# An antibody against a heavy metal-associated domain from Ferrovibrio

How does an antibody hold a surface that is partly charged and partly greasy? That was the problem posed by this site on a heavy metal-associated domain-containing protein from Ferrovibrio sp. Its helices and adjoining loops set glutamates, which are costly to take out of water, beside small and hydrophobic residues that offer no charge to pair with.

The target sequence was: MLRIFVQNMTCGGCEKKIREGLSGIAGVEGVTVDRSQKRVHVVGPATEEEVIEIIKALGFSAEVLPARGSD

The starting antibody Fv was: VH: EVQLLESGGGLVQPGGSLRLSCAASGFDFRYYDMSWVRQAPGKGLEWVSAISSKEGKTYYADSVKGRFTISRDNSKNTLYLQMNSLRAEDTAVYYCAKVGGRLPAFDFWGQGTLVTVSS VL: DIVMTQSPDSLAVSLGERATINCKSSQSLVDDILDVNLLAWYQQKPGQPPKLLIYWASNRASGVPDRFSGSGSGTDFTLTISSLQAEDVAVYYCQQGYGIPFTFGQGTKVEIK

Residues were numbered sequentially along each chain, without an antibody numbering scheme. All structures and effects here came from a structural model, so they are plausible predictions that no experiment has checked. Each round mutated the best design so far and was compared with it.

## The light-chain contacts and the heavy-chain loops

Round 1 changed light-chain leucine 34 to phenylalanine, and predicted affinity decreased sharply. In CDR-L1, the leucine had rested against the target's Glu20, Gly21 and Leu58. The mutant could not be placed reliably on the target, perhaps because a rigid ring was too large for that space.

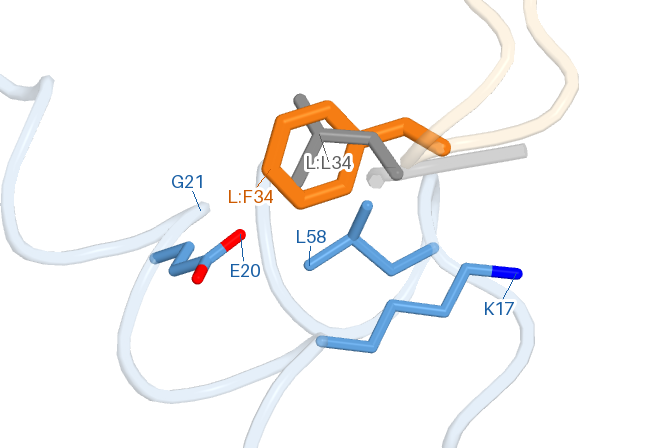
Light-chain leucine 34 to phenylalanine near the target's Lys17, Glu20, Gly21 and Leu58, with the old side chain gray, the new one orange and the target's residues blue. These views use one predicted model apiece and draw its polar contacts as dashes; the discussion ignores those that don't recur across predictions.

In round 2, heavy-chain tyrosine 32 to aspartate came with light-chain tyrosine 55 to phenylalanine, and computed binding went down. The heavy-chain tyrosine, in CDR-H1, had touched the target's Ala26 and hydrogen-bonded to Glu50. The light-chain one, a framework residue, had lain against Ala57 and hydrogen-bonded to Glu53. No dependable complex emerged. Removing both hydroxyls and adding an acid near a glutamate could explain that, but the mutations' shares were unknown.

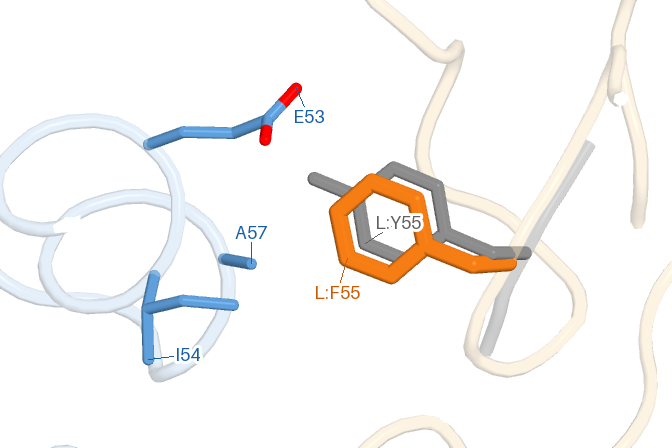
Light-chain tyrosine 55 to phenylalanine, with the target's Glu53, Ile54 and Ala57.

Round 3 paired heavy-chain glycine 101 to threonine with light-chain tyrosine 55 to phenylalanine, and the predicted effect was negative. The glycine, in CDR-H3, had only grazed the target's Gly24, Ala26 and Glu50. The binding geometry again became uncertain. A branched side chain may have crowded the loop, although the missing tyrosine hydroxyl could also have been responsible.

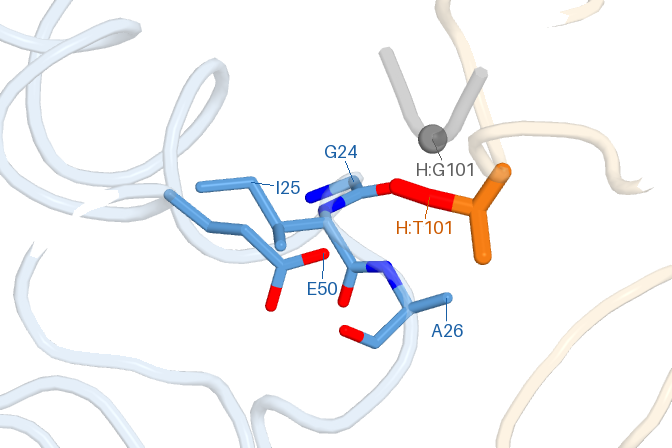
Heavy-chain glycine 101 to threonine, with the target's Gly24, Ile25, Ala26 and Glu50.

Heavy-chain proline 104 to lysine and light-chain aspartate 31 to serine, tried together in round 4, were strongly disfavored by the calculation. Neither original residue had held a steady contact with the target, yet the model found no convincing arrangement for the mutant. Contacts did not explain this; the proline may have helped shape CDR-H3.

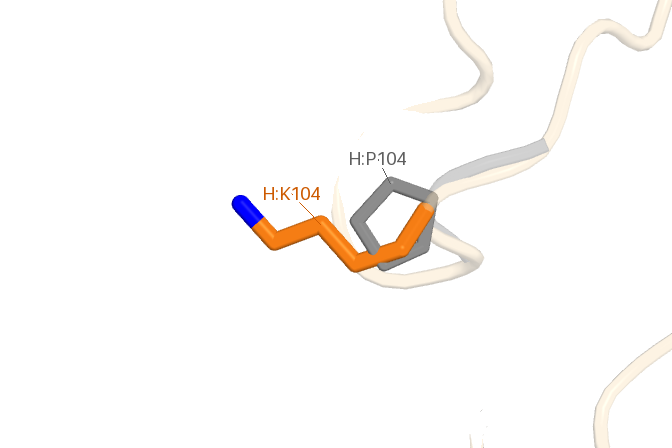
Heavy-chain proline 104 to lysine, with no target residue near enough to be drawn.

## CDR-H3 and the rim of the interface

Round 5 took heavy-chain glycine 100 to arginine, and predicted affinity increased greatly. The glycine had made no lasting contact, whereas the arginine lay along the target's Glu50 and formed salt bridges with both Glu50 and Glu53. Those glutamates sat about a helical turn apart, within reach of one long, positively charged side chain. That pairing apparently outweighed the loss of a hydrogen bond from heavy-chain Arg102 to the backbone of the target's Gly21. This became the best design so far.

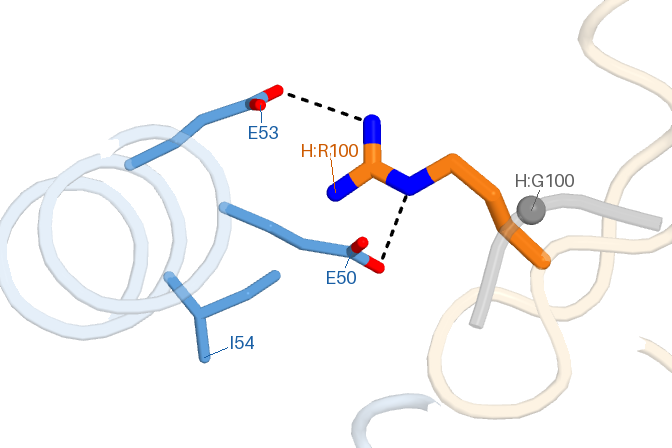
Heavy-chain glycine 100 to arginine, with the target's Glu50, Glu53 and Ile54.

For round 6, light-chain aspartate 31 to tyrosine, computed binding went down steeply. The aspartate, in CDR-L1, had not engaged the target steadily, and the mutant gave no trustworthy complex. No lost contact accounted for the drop, and the aspartate stayed.

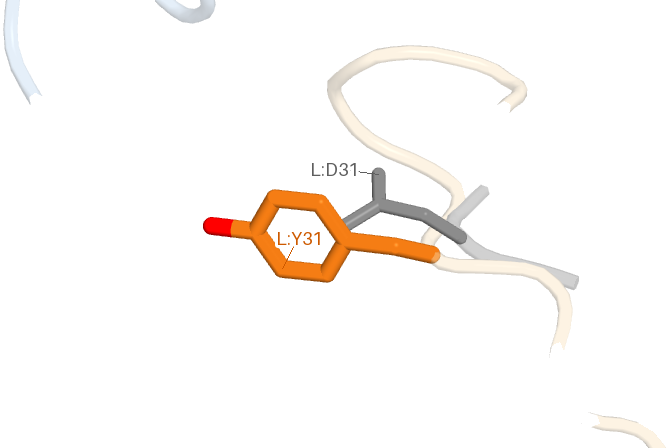
Light-chain aspartate 31 to tyrosine, laid onto the earlier design's pose, with no target residue close enough to be drawn.

Round 7 combined light-chain isoleucine 33 to proline with light-chain asparagine 59 to aspartate, and was computed to be highly unfavorable. The isoleucine had leaned on the target's Lys16 and Glu20, and the asparagine, in CDR-L2, on Ala57. The mutant's position was left unresolved. Proline might have distorted CDR-L1, or the new acid might have been repelled by the target's glutamates.

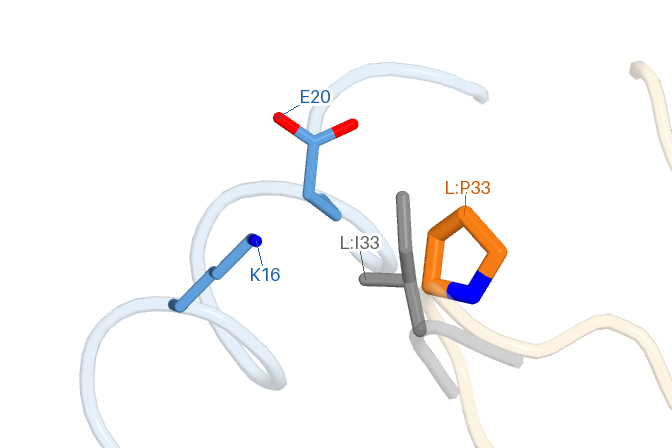
Light-chain isoleucine 33 to proline, laid onto the earlier design's pose, with the target's Lys16 and Glu20.

With heavy-chain tyrosine 31 to leucine and light-chain isoleucine 33 to threonine in round 8, computed binding went up. The leucine kept the tyrosine's contacts with the target's Gly27 and Pro45 but gave up Ala26. The threonine met Lys16 and Glu20, as the isoleucine had. A small polar residue may have suited those charged neighbors, but the contacts showed no clear cause, and neither mutation was tested alone. Both were carried forward.

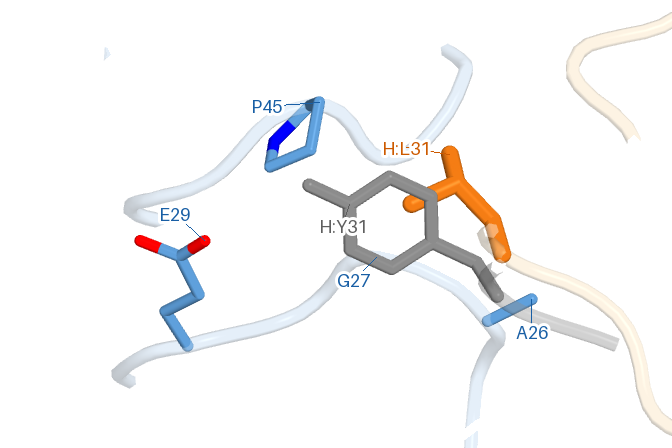
Heavy-chain tyrosine 31 to leucine, with the target's Ala26, Gly27, Glu29 and Pro45.

Round 9 changed heavy-chain arginine 100 to glutamine, and predicted affinity decreased. Glutamine hydrogen-bonded to the target's Glu50, and heavy-chain Tyr32 gained contact with the same residue, but the salt bridges to Glu50 and Glu53 were gone. A neutral donor seemed an incomplete substitute for a positive charge, and arginine was retained.

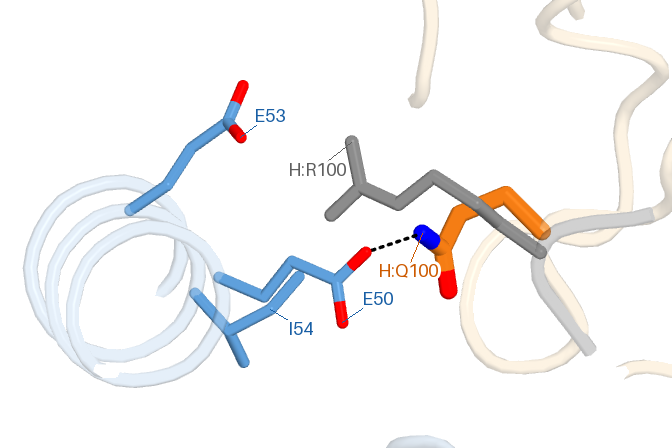
Heavy-chain arginine 100 to glutamine, with the target's Glu50, Glu53 and Ile54.

Heavy-chain leucine 31 to valine, in round 10, left computed binding essentially unchanged. The shorter side chain still touched the target's Gly27 and traded Pro45 for Ala26. This loop surface appeared to accept either aliphatic shape, and leucine remained in the best design so far.

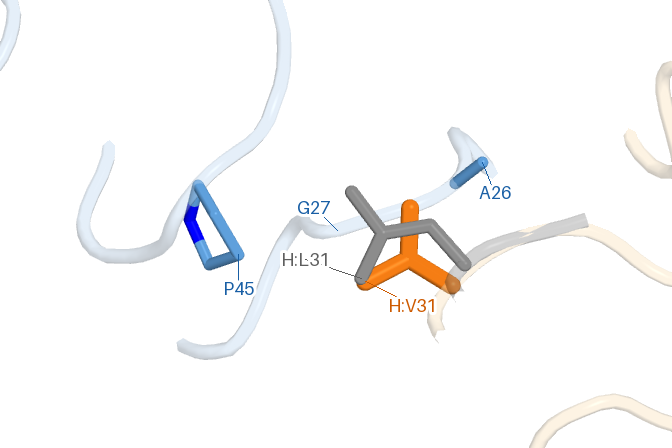
Heavy-chain leucine 31 to valine, with the target's Ala26, Gly27 and Pro45.

## The middle of the interface

In round 11, light-chain tyrosine 55 to alanine had a large negative predicted effect. Alanine reached neither Glu53 nor Ala57 on the target, so both the hydrogen bond and the ring's packing disappeared. Heavy-chain Arg100 also lost its hold on the target's Glu50, and heavy-chain Arg102 its contact with Gly21. The tyrosine therefore seemed to help seat CDR-H3 as well.

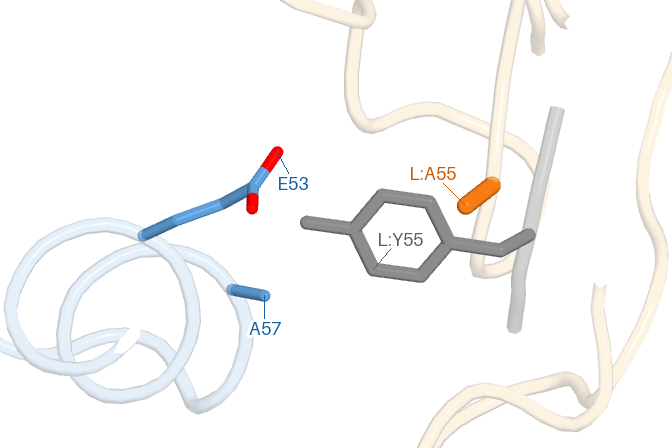
Light-chain tyrosine 55 to alanine, with the target's Glu53 and Ala57.

Round 12, heavy-chain leucine 103 to phenylalanine, was strongly disfavored by the calculation. The leucine had just brushed the target's Ile54, while the ring pressed against Gly24, Ile25 and Ile54, and heavy-chain Arg102 gained a backbone hydrogen bond with Gly24. However, heavy-chain Arg100 no longer lay along Glu50, and both heavy-chain Arg102 and light-chain Leu34 came away from Gly21. The ring probably made its own contacts at the cost of displacing its neighbors.

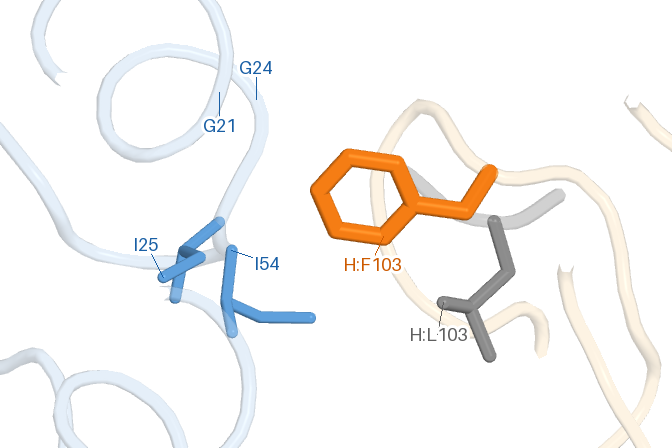
Heavy-chain leucine 103 to phenylalanine, with the target's Gly21, Gly24, Ile25 and Ile54.

Round 13 brought light-chain tyrosine 55 to lysine and light-chain asparagine 59 to tyrosine, and predicted affinity decreased markedly. The lysine formed a salt bridge with the target's Glu53, while the new tyrosine only skimmed Glu53 and Lys56. Neither kept its predecessor's contact with Ala57. Light-chain Trp56 lost the target's Leu58 and heavy-chain Arg102 lost Gly21, although the heavy chain gained contacts with Glu50, Gly24 and Ile54. For this pair, a new salt bridge apparently could not repay the disturbed packing.

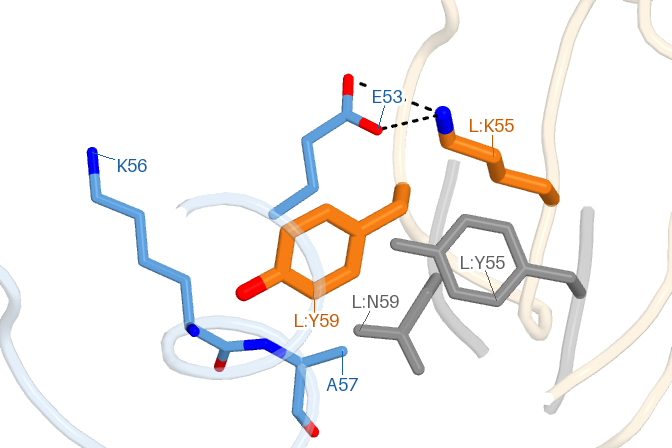
Light-chain tyrosine 55 to lysine and asparagine 59 to tyrosine, with the target's Glu53, Lys56 and Ala57.

## CDR-H3 and the neighboring light-chain loops

When round 14 changed heavy-chain glycine 101 to aspartate, computed binding went down sharply. The glycine had been in faint contact with the target's Gly24, and the mutant could not be docked with confidence. Together with the threonine in round 3, this suggested little room for a side chain. An acid near the target's Glu50 may have added repulsion.

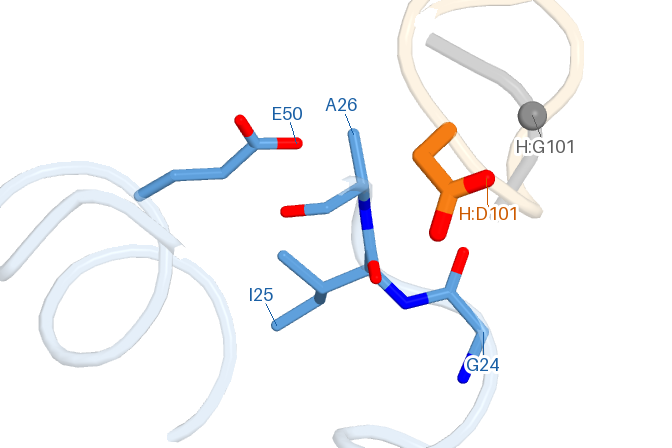
Heavy-chain glycine 101 to aspartate, laid onto the earlier design's pose, with the target's Gly24, Ile25, Ala26 and Glu50.

Round 15 joined heavy-chain arginine 100 to glutamate with light-chain asparagine 59 to tryptophan, and the predicted effect was strongly negative. The arginine had bridged the target's Glu50 and Glu53, and the asparagine had touched Ala57. No reliable structure resulted. Placing an acid opposite those glutamates was a likely cause, though the bulky tryptophan may have contributed.

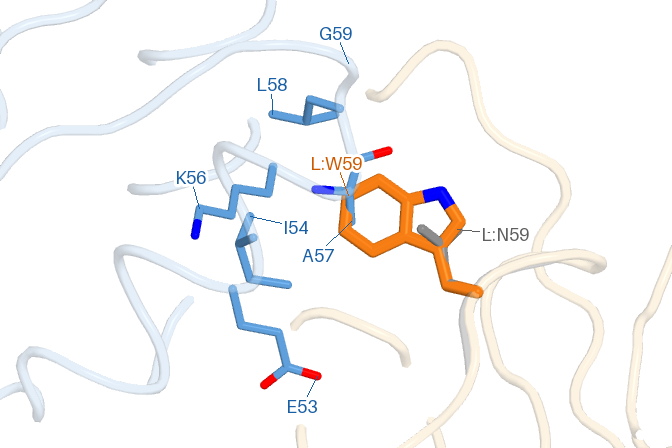
Light-chain asparagine 59 to tryptophan, laid onto the earlier design's pose, with the target's helix around Glu53, Lys56, Ala57 and Leu58.

Heavy-chain arginine 100 to serine and heavy-chain leucine 103 to isoleucine, in round 16, were computed to be very unfavorable. Neither new residue kept a steady contact, so the salt bridges to the target's Glu50 and Glu53 vanished along with the light touch on Ile54. Losing the charge fitted the glutamine result, but the isoleucine's part could not be separated.

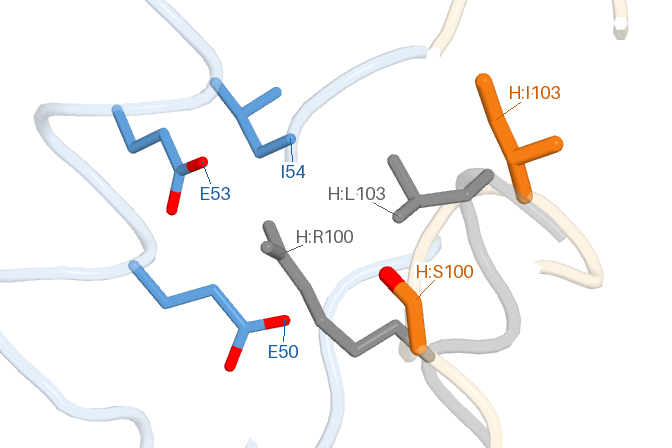
Heavy-chain arginine 100 to serine and leucine 103 to isoleucine, with the target's Glu50, Glu53 and Ile54.

Round 17 combined heavy-chain valine 99 to phenylalanine with light-chain aspartate 31 to tyrosine, and predicted affinity increased. Like the valine, the phenylalanine made no steady contact with the target. The tyrosine hydrogen-bonded to the target's Glu20, heavy-chain Arg102 gained a salt bridge with Glu20 and contact with Ile54, and heavy-chain Tyr32 settled against Glu50. Both mutations were kept.

The same light-chain tyrosine had been strongly disfavored in round 6, so its effect seemed to depend on its surroundings. The phenylalanine may have adjusted CDR-H3, or the mutations from round 8 may have made room; nothing distinguished these possibilities.

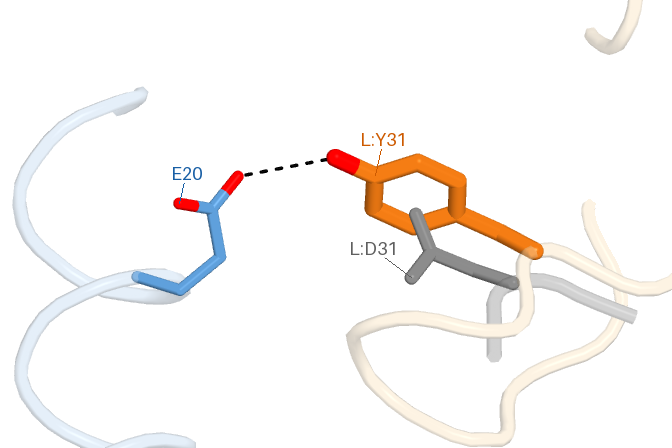
Light-chain aspartate 31 to tyrosine, with the target's Glu20.

## The interface as a whole

The design from round 17 was the best overall, with a confidently modelled interface and much higher predicted affinity than the start. It carried heavy-chain Leu31, Phe99 and Arg100, and light-chain Tyr31 and Thr33.

Its sequence was: VH: EVQLLESGGGLVQPGGSLRLSCAASGFDFRLYDMSWVRQAPGKGLEWVSAISSKEGKTYYADSVKGRFTISRDNSKNTLYLQMNSLRAEDTAVYYCAKFRGRLPAFDFWGQGTLVTVSS VL: DIVMTQSPDSLAVSLGERATINCKSSQSLVYDTLDVNLLAWYQQKPGQPPKLLIYWASNRASGVPDRFSGSGSGTDFTLTISSLQAEDVAVYYCQQGYGIPFTFGQGTKVEIK

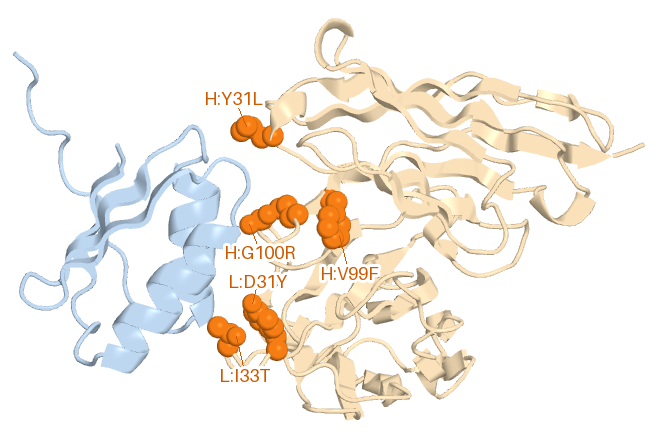
The whole final complex, with the target pale blue, the binder pale orange and the side chains that differ from the start as orange spheres.

What did this target want? Above all, the predictions favored partners for its glutamates. Heavy-chain Arg100 bridged Glu50 and Glu53, supported by hydrogen bonds from heavy-chain Tyr32 and light-chain Tyr55, whose ring also covered Ala57. The target's Glu20 was met by heavy-chain Arg102 and, in this background, light-chain Tyr31. Heavy-chain Asp107 remained close to the like-charged Glu50 and was never varied.

Between the charges, the predictions favored a close hydrophobic fit: light-chain Leu34 against the target's Gly21 and Leu58, and the unvaried light-chain Trp56 over Ile54, Ala57 and Leu58. At the rim, heavy-chain position 31 took leucine or valine, and light-chain position 33 accepted threonine.

The calculations disfavored phenylalanine at light-chain position 34 or heavy-chain position 103, replacing heavy-chain Gly101 or light-chain Tyr55, and removing the positive charge at heavy-chain position 100. Variants that added acids near Glu50 and Glu53 also fared poorly, though most carried a second mutation. The favored binder answered the target's negative charges while leaving the packing between them undisturbed.